The target is RelE, a toxin from Gammaproteobacteria and part of a bacterial toxin-antitoxin system. The site considered here lies toward its N-terminus, where a short strand runs into a helical region with both hydrophobic and charged side chains.

The target sequence is: MFSANIIRAAFKELSKLPVGLKVSMIEAIEELEAAGTDLKEPKVRDIGNGLKELRVNASEGIARGFFFFAVGQQFYVVHILQKKTQKTPKKSLDLANQRMKEIKRSLNNV

The binder is a 114-residue nanobody, which starts as: QVQLQESGGGLVQAGGSLRLSCAASGSISNIKFMGWYRQAPGKQREFVAISYGNSDYPAGSVKGRFTISRDNAKNTVYLQMNSLEPEDTAVYYCNVIGSGKEYWGQGTQVTVSA

Residues are numbered sequentially along each chain, with no antibody numbering scheme. All structures and binding outcomes here are computed predictions, untested by experiment. Each design makes one or two replacements in the baseline, meaning the best binder so far.

Once E102A is introduced into the starting nanobody, the predicted interaction weakens. Glu102, in the binder's CDR3, forms a salt bridge with target Lys22 and rests against Val19. Alanine has no charge and only grazes target Val19 and Val23. A hydrogen bond appears between framework Tyr37 and target Lys22, but it apparently cannot cover the loss, and Glu102 stays.

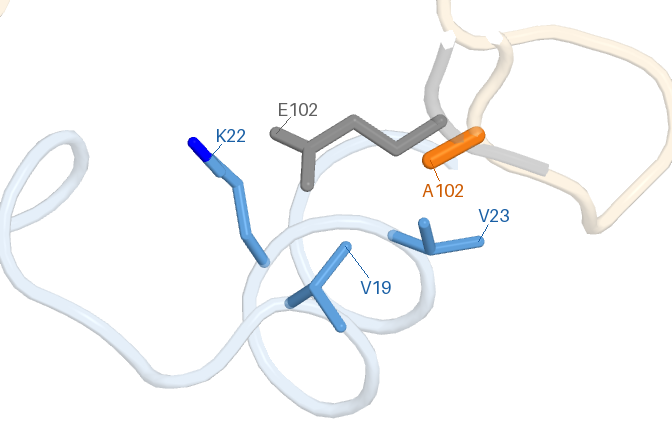
E102A is shown near target Val19, Lys22 and Val23, with the old side chain gray, the new one orange and target residues blue. Dashes in these pictures mark polar contacts in a single prediction; the text follows the consensus of the predictions, so the two can differ.

Carrying S55Q, the binder is predicted to bind better than the baseline. Ser55 in CDR2 scarcely reaches target Ala4. The longer glutamine hydrogen-bonds to the backbone of target Ala4 and Ile6 and lies against Asn5, so its amide seems well suited to this strand. Elsewhere, binder Tyr37 gains a hydrogen bond to target Lys22, while binder Lys32 loses its packing against target Glu30. This design becomes the baseline.

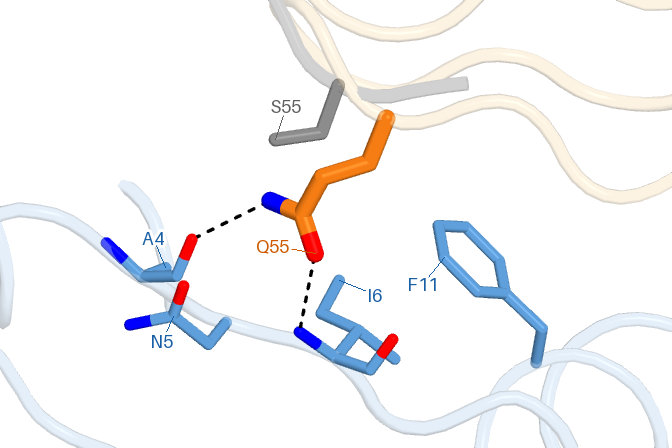
S55Q is shown beside target Ala4, Asn5, Ile6 and Phe11.

The I97Y replacement hurts predicted binding badly. Ile97 in CDR3 nestles against target Lys22, Val23 and Ile26, on a helix. With tyrosine, the binder cannot be placed reliably, so there are no new contacts to read. A plausible inference is that the ring is too large for a space that suits a compact, branched side chain. Ile97 is kept.

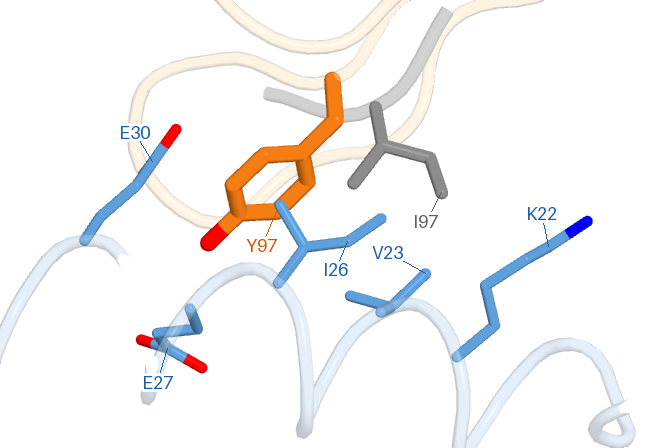
I97Y is shown with target Lys22, Val23, Ile26, Glu27 and Glu30.

Taken as a whole, the F33T+P58A variant is expected to bind less tightly than the baseline. In CDR1, threonine still meets target Ile26, as Phe33 does, but offers less hydrophobic surface. In CDR2, the backbone of Pro58 hydrogen-bonds to target Arg8, whereas the more flexible alanine only brushes it. Either replacement could be responsible, and neither is kept.

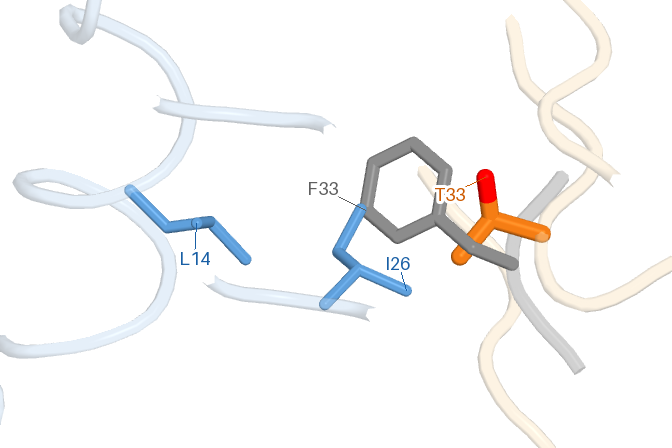
F33T is shown near target Leu14 and Ile26.

The Q55L+Y57W mutant looks like a large step backward in the prediction. In the baseline's CDR2, Gln55 bonds to the target's strand and Tyr57 lies against target Arg8 and Phe11. Leucine cannot make side-chain hydrogen bonds, and tryptophan needs more room than tyrosine. No trustworthy arrangement of the complex emerges, so these remain possible reasons that cannot be separated. Both replacements are dropped.

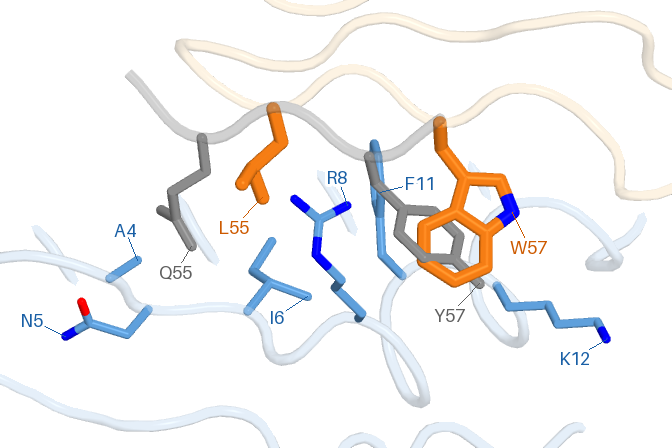
Q55L+Y57W is shown with target Ala4, Asn5, Ile6, Arg8, Phe11 and Lys12.

Relative to the baseline, F33Y strengthens the modelled association. Binder Phe33 leans on target Ile26, and tyrosine keeps that contact while also reaching Phe11. The gain may come from an aromatic ring spanning both hydrophobic residues. However, phenylalanine also reaches both in the starting design, so the hydroxyl's role is unclear. The baseline now carries S55Q+F33Y.

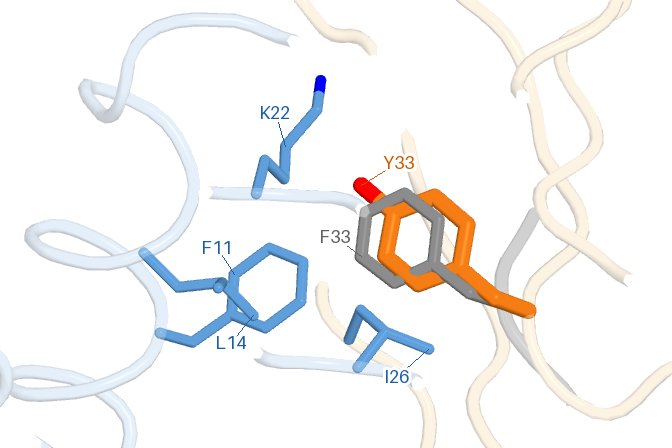
F33Y is shown among target Phe11, Leu14, Lys22 and Ile26.

Once Y33R is introduced, the computed interaction weakens sharply. The binder gives up the ring that lies against target Phe11 and Ile26, and its position on the target becomes uncertain. A flexible, charged side chain is probably costly to bury against this hydrophobic patch. Tyr33 remains.

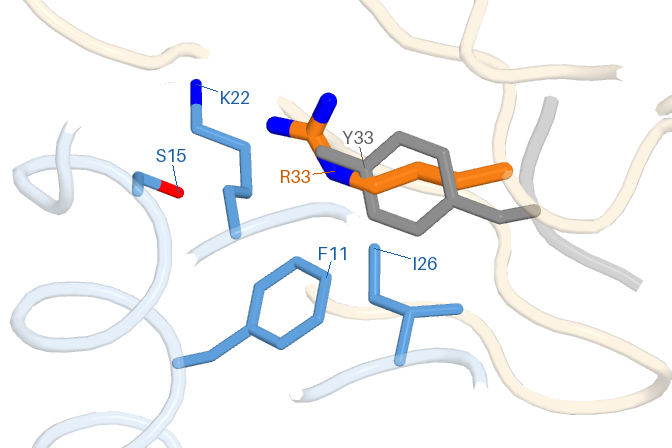
Y33R is shown with target Phe11, Ser15, Lys22 and Ile26.

Carrying E102A, this time on top of S55Q+F33Y, the binder is predicted to bind worse than the baseline. The salt bridge to target Lys22 again gives way to faint contact with Val19 and Val23, and framework Phe47 also comes away from target Phe11. The same result in two backgrounds supports the inference that the charge pair matters, and Glu102 is retained.

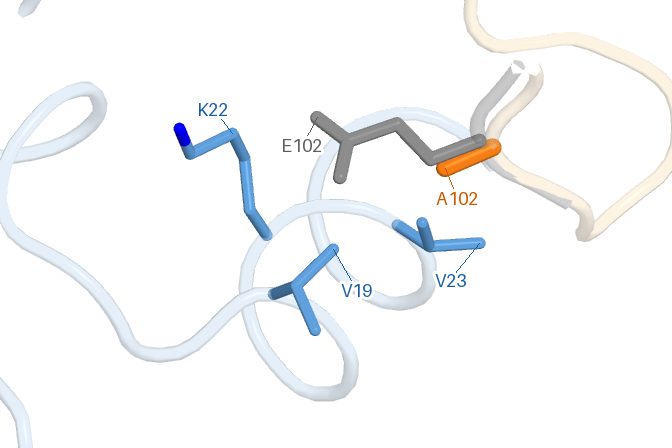
E102A is shown beside target Val19, Lys22 and Val23.

The G98Y+K101R change helps predicted binding. Both positions are in CDR3. Residue 98 makes no consistent contact with the target as either glycine or tyrosine, and residue 101 only skims target Val23 as either lysine or arginine. The contacts therefore do not explain the gain. An effect on the loop's shape is conceivable, but neither replacement can be credited individually. Both join S55Q+F33Y in the baseline.

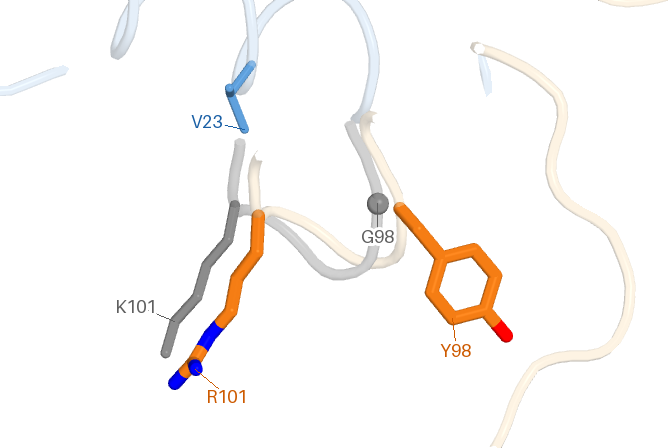
G98Y+K101R is shown with target Val23.

Taken alone, the Q55Y variant is expected to bind less tightly than the baseline. Binder Gln55 now sits against target Asn5 and hydrogen-bonds to the backbone of Ile6. Tyrosine keeps the packing and bonds to Asn5, but gives up the link to Ile6. Hydrogen bonds are not interchangeable, and the one to the Ile6 backbone may hold CDR2 in a better position. Gln55 stays.

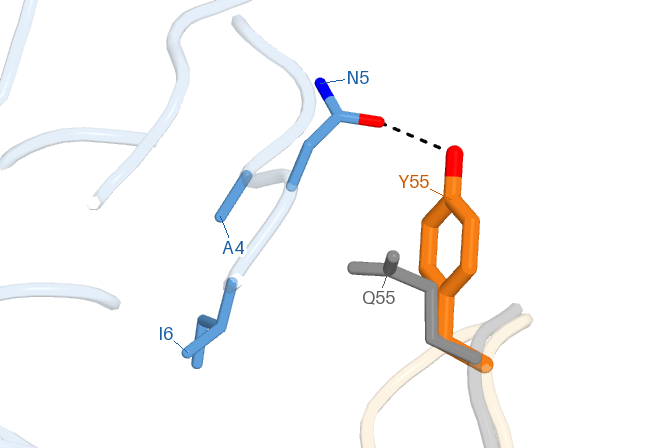
Q55Y is shown alongside target Ala4, Asn5 and Ile6.

The Y52F mutant looks like a step backward for modelled binding. Tyr52 in CDR2 contacts target Ile6, Ile26 and Glu33, and hydrogen-bonds to that glutamate. Phenylalanine keeps both isoleucine contacts and adds target Ile29, but loses Glu33. The design falls behind even though binder Gln55 gains a bond to target Asn5 and binder Glu102 settles against target Val19. This suggests that the hydroxyl is valuable, and Tyr52 is kept.

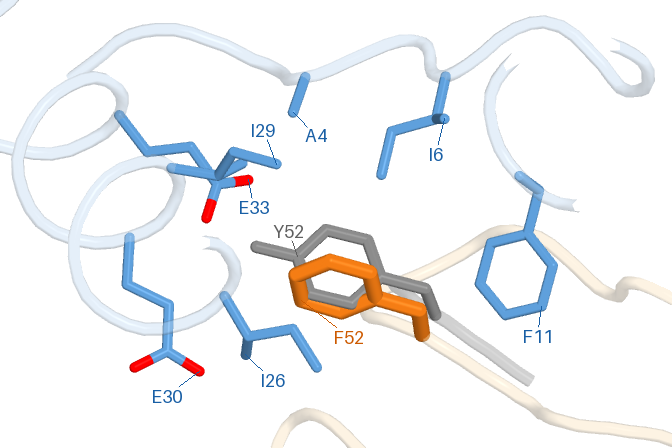
Y52F is shown with target residues including Ile6, Ile26, Ile29 and Glu33.

Relative to the baseline, K32R leaves the predicted association about the same. Lys32 in CDR1 forms a salt bridge with target Glu33, and so does arginine. The position seems to accept either shape of positive side chain. With no clear gain, the baseline keeps lysine.

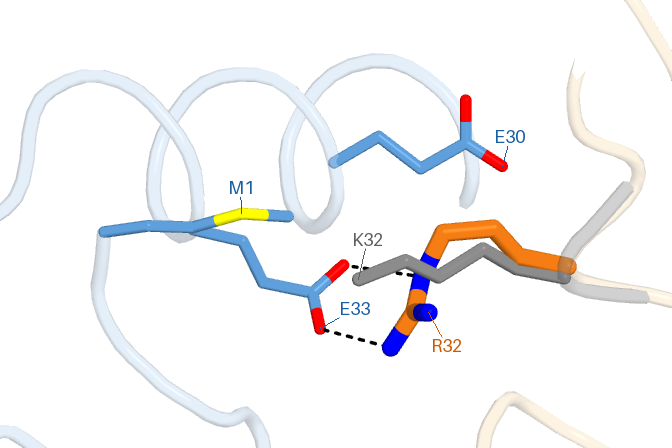
K32R is shown near target Met1, Glu30 and Glu33.

Once K32R+Y52H is introduced, the modelled interaction weakens greatly. Binder Arg32 keeps the salt bridge to target Glu33 and also touches Glu30. Binder His52 hydrogen-bonds to target Glu30, but loses tyrosine's contacts with Ile6, Ile26 and Glu33. A new bond from binder Gln55 to target Asn5 does not rescue the design. Because K32R alone is about neutral, the damage points to histidine, whose smaller, more polar ring probably covers the isoleucines poorly. The pair is discarded.

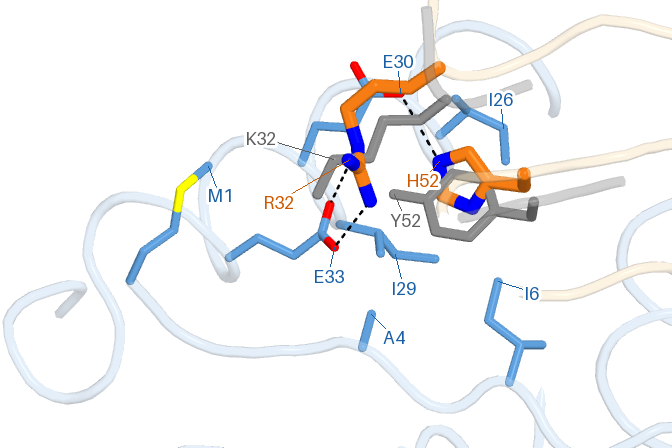
K32R+Y52H is shown with target residues including Ile6, Ile26, Glu30 and Glu33.

Carrying D56Y, the binder is predicted to bind far worse than the baseline. Asp56 in CDR2 hydrogen-bonds through its backbone to target Arg8. Tyrosine makes no lasting contact with the target, and binder Phe47 loses its hold on target Phe11. Since a backbone bond needs no particular side chain, the bulky ring may act indirectly by disturbing the loop, though the contacts do not establish this. Asp56 stays.

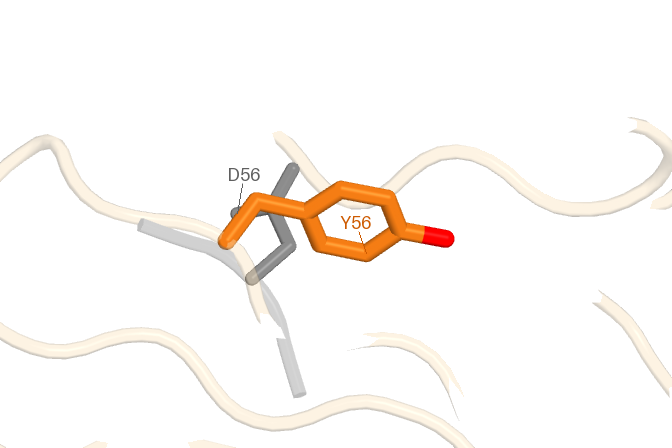
D56Y is shown, with no target residue close enough to be drawn.

The K32N+I50M change hurts computed binding. Binder Asn32 trades the salt bridge with target Glu33 for a hydrogen bond and packing at Glu30. In CDR2, Met50 keeps isoleucine's contact with target Phe11 and extends to Ser15. The binder's rings rearrange their contacts too: Tyr52 gains target Phe11, Tyr33 and Phe47 lose it, and Tyr57 stops packing against target Ile6. The missing charge, the altered packing or both could be responsible, and neither replacement is kept.

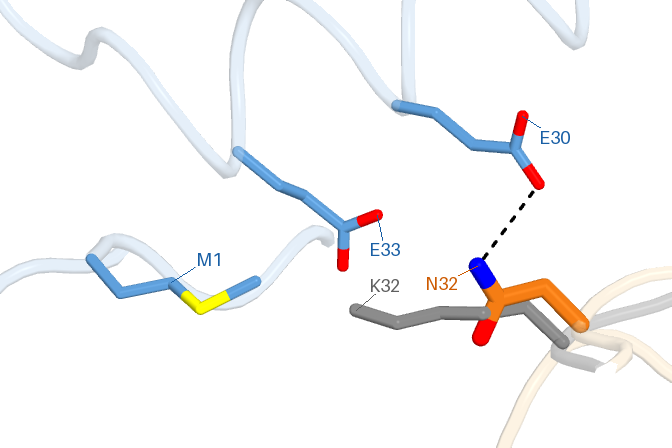
K32N is shown near target Met1, Glu30 and Glu33.

Taken as a pair, Y33R+Y57H is expected to make binding much weaker than in the baseline. Binder Tyr33 normally covers target Phe11 and Ile26, while binder Tyr57 lies against target Ile6, Arg8 and Phe11 and bonds to the Ile6 backbone. The new design has no dependable placement on the target. Y33R alone already causes a large predicted loss, so this says little about histidine at position 57. Both tyrosines remain.

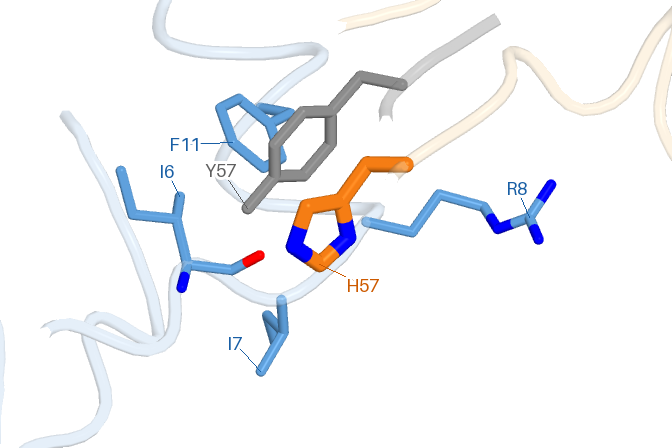
Y57H is shown with target Ile6, Ile7, Arg8 and Phe11.

Honestly, the D56G mutant looks like a wash in the prediction. Like tyrosine at this binder position, glycine loses the backbone bond to target Arg8 and makes no steady contact of its own. That bond therefore seems dispensable, and the trouble with D56Y more likely comes from bulk or loop shape. The baseline keeps Asp56.

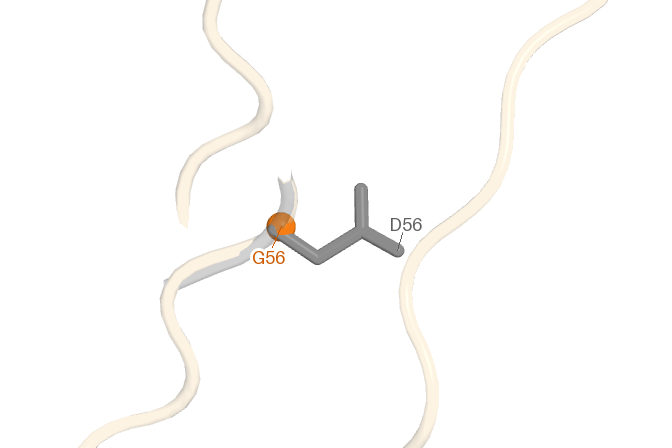
D56G is shown, with no target residue near enough to appear.

Relative to the baseline, K32L weakens the predicted association. Leucine rests against target Glu30 but cannot replace the salt bridge to Glu33. Set beside the neutral result for arginine, this suggests that positive charge is what the binder needs here. Lys32 is retained.

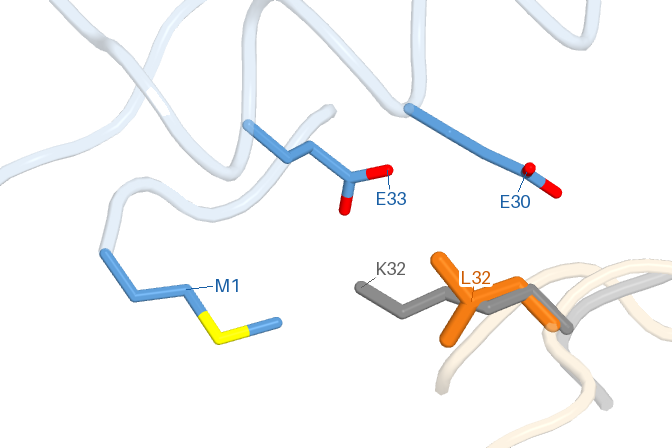
K32L is shown beside target Met1, Glu30 and Glu33.

The best design overall carries F33Y+S55Q+G98Y+K101R. It is predicted to bind far better than the starting nanobody, and its interface is modelled with confidence.

Its sequence is: QVQLQESGGGLVQAGGSLRLSCAASGSISNIKYMGWYRQAPGKQREFVAISYGNQDYPAGSVKGRFTISRDNAKNTVYLQMNSLEPEDTAVYYCNVIYSGREYWGQGTQVTVSA

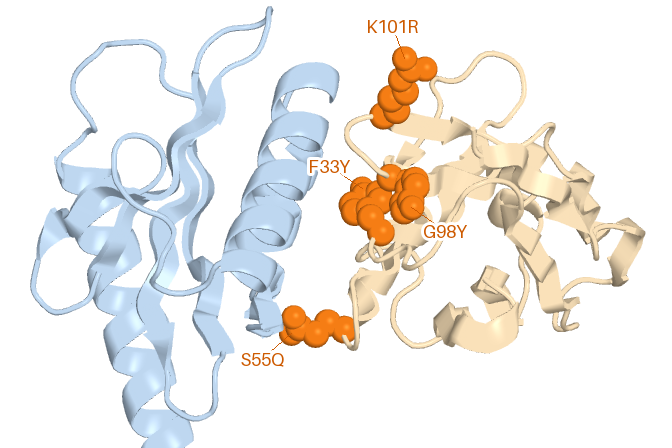
The whole final complex is shown with the target pale blue, the binder pale orange and the side chains that differ from the start as orange spheres.

Against this target, the predictions favor a binder that covers the hydrophobic patch of Ile6, Phe11 and Ile26 with aromatic rings. Binder Tyr33, Tyr52 and Tyr57 do this, with Phe47 and Ile50 also meeting target Phe11 and the compact Ile97 fitting against target Lys22, Val23 and Ile26. Tyrosine is preferred to phenylalanine at binder positions 33 and 52, probably at the latter because it can bond to target Glu33. The case for Tyr57 and Ile50 is less direct, since neither is replaced alone.

Around that patch, the predictions favor matched polar partners on the binder: lysine or arginine at 32 for target Glu33, glutamate at 102 for target Lys22, and glutamine at 55 for the backbone of the target's strand. They also favor Tyr98 and Arg101 together in CDR3, for reasons the contacts do not reveal, and accept either aspartate or glycine at 56. They argue against removing the charge at 32 or 102, placing arginine at 33 or histidine at 52, and introducing tyrosine at 55, 56 or 97.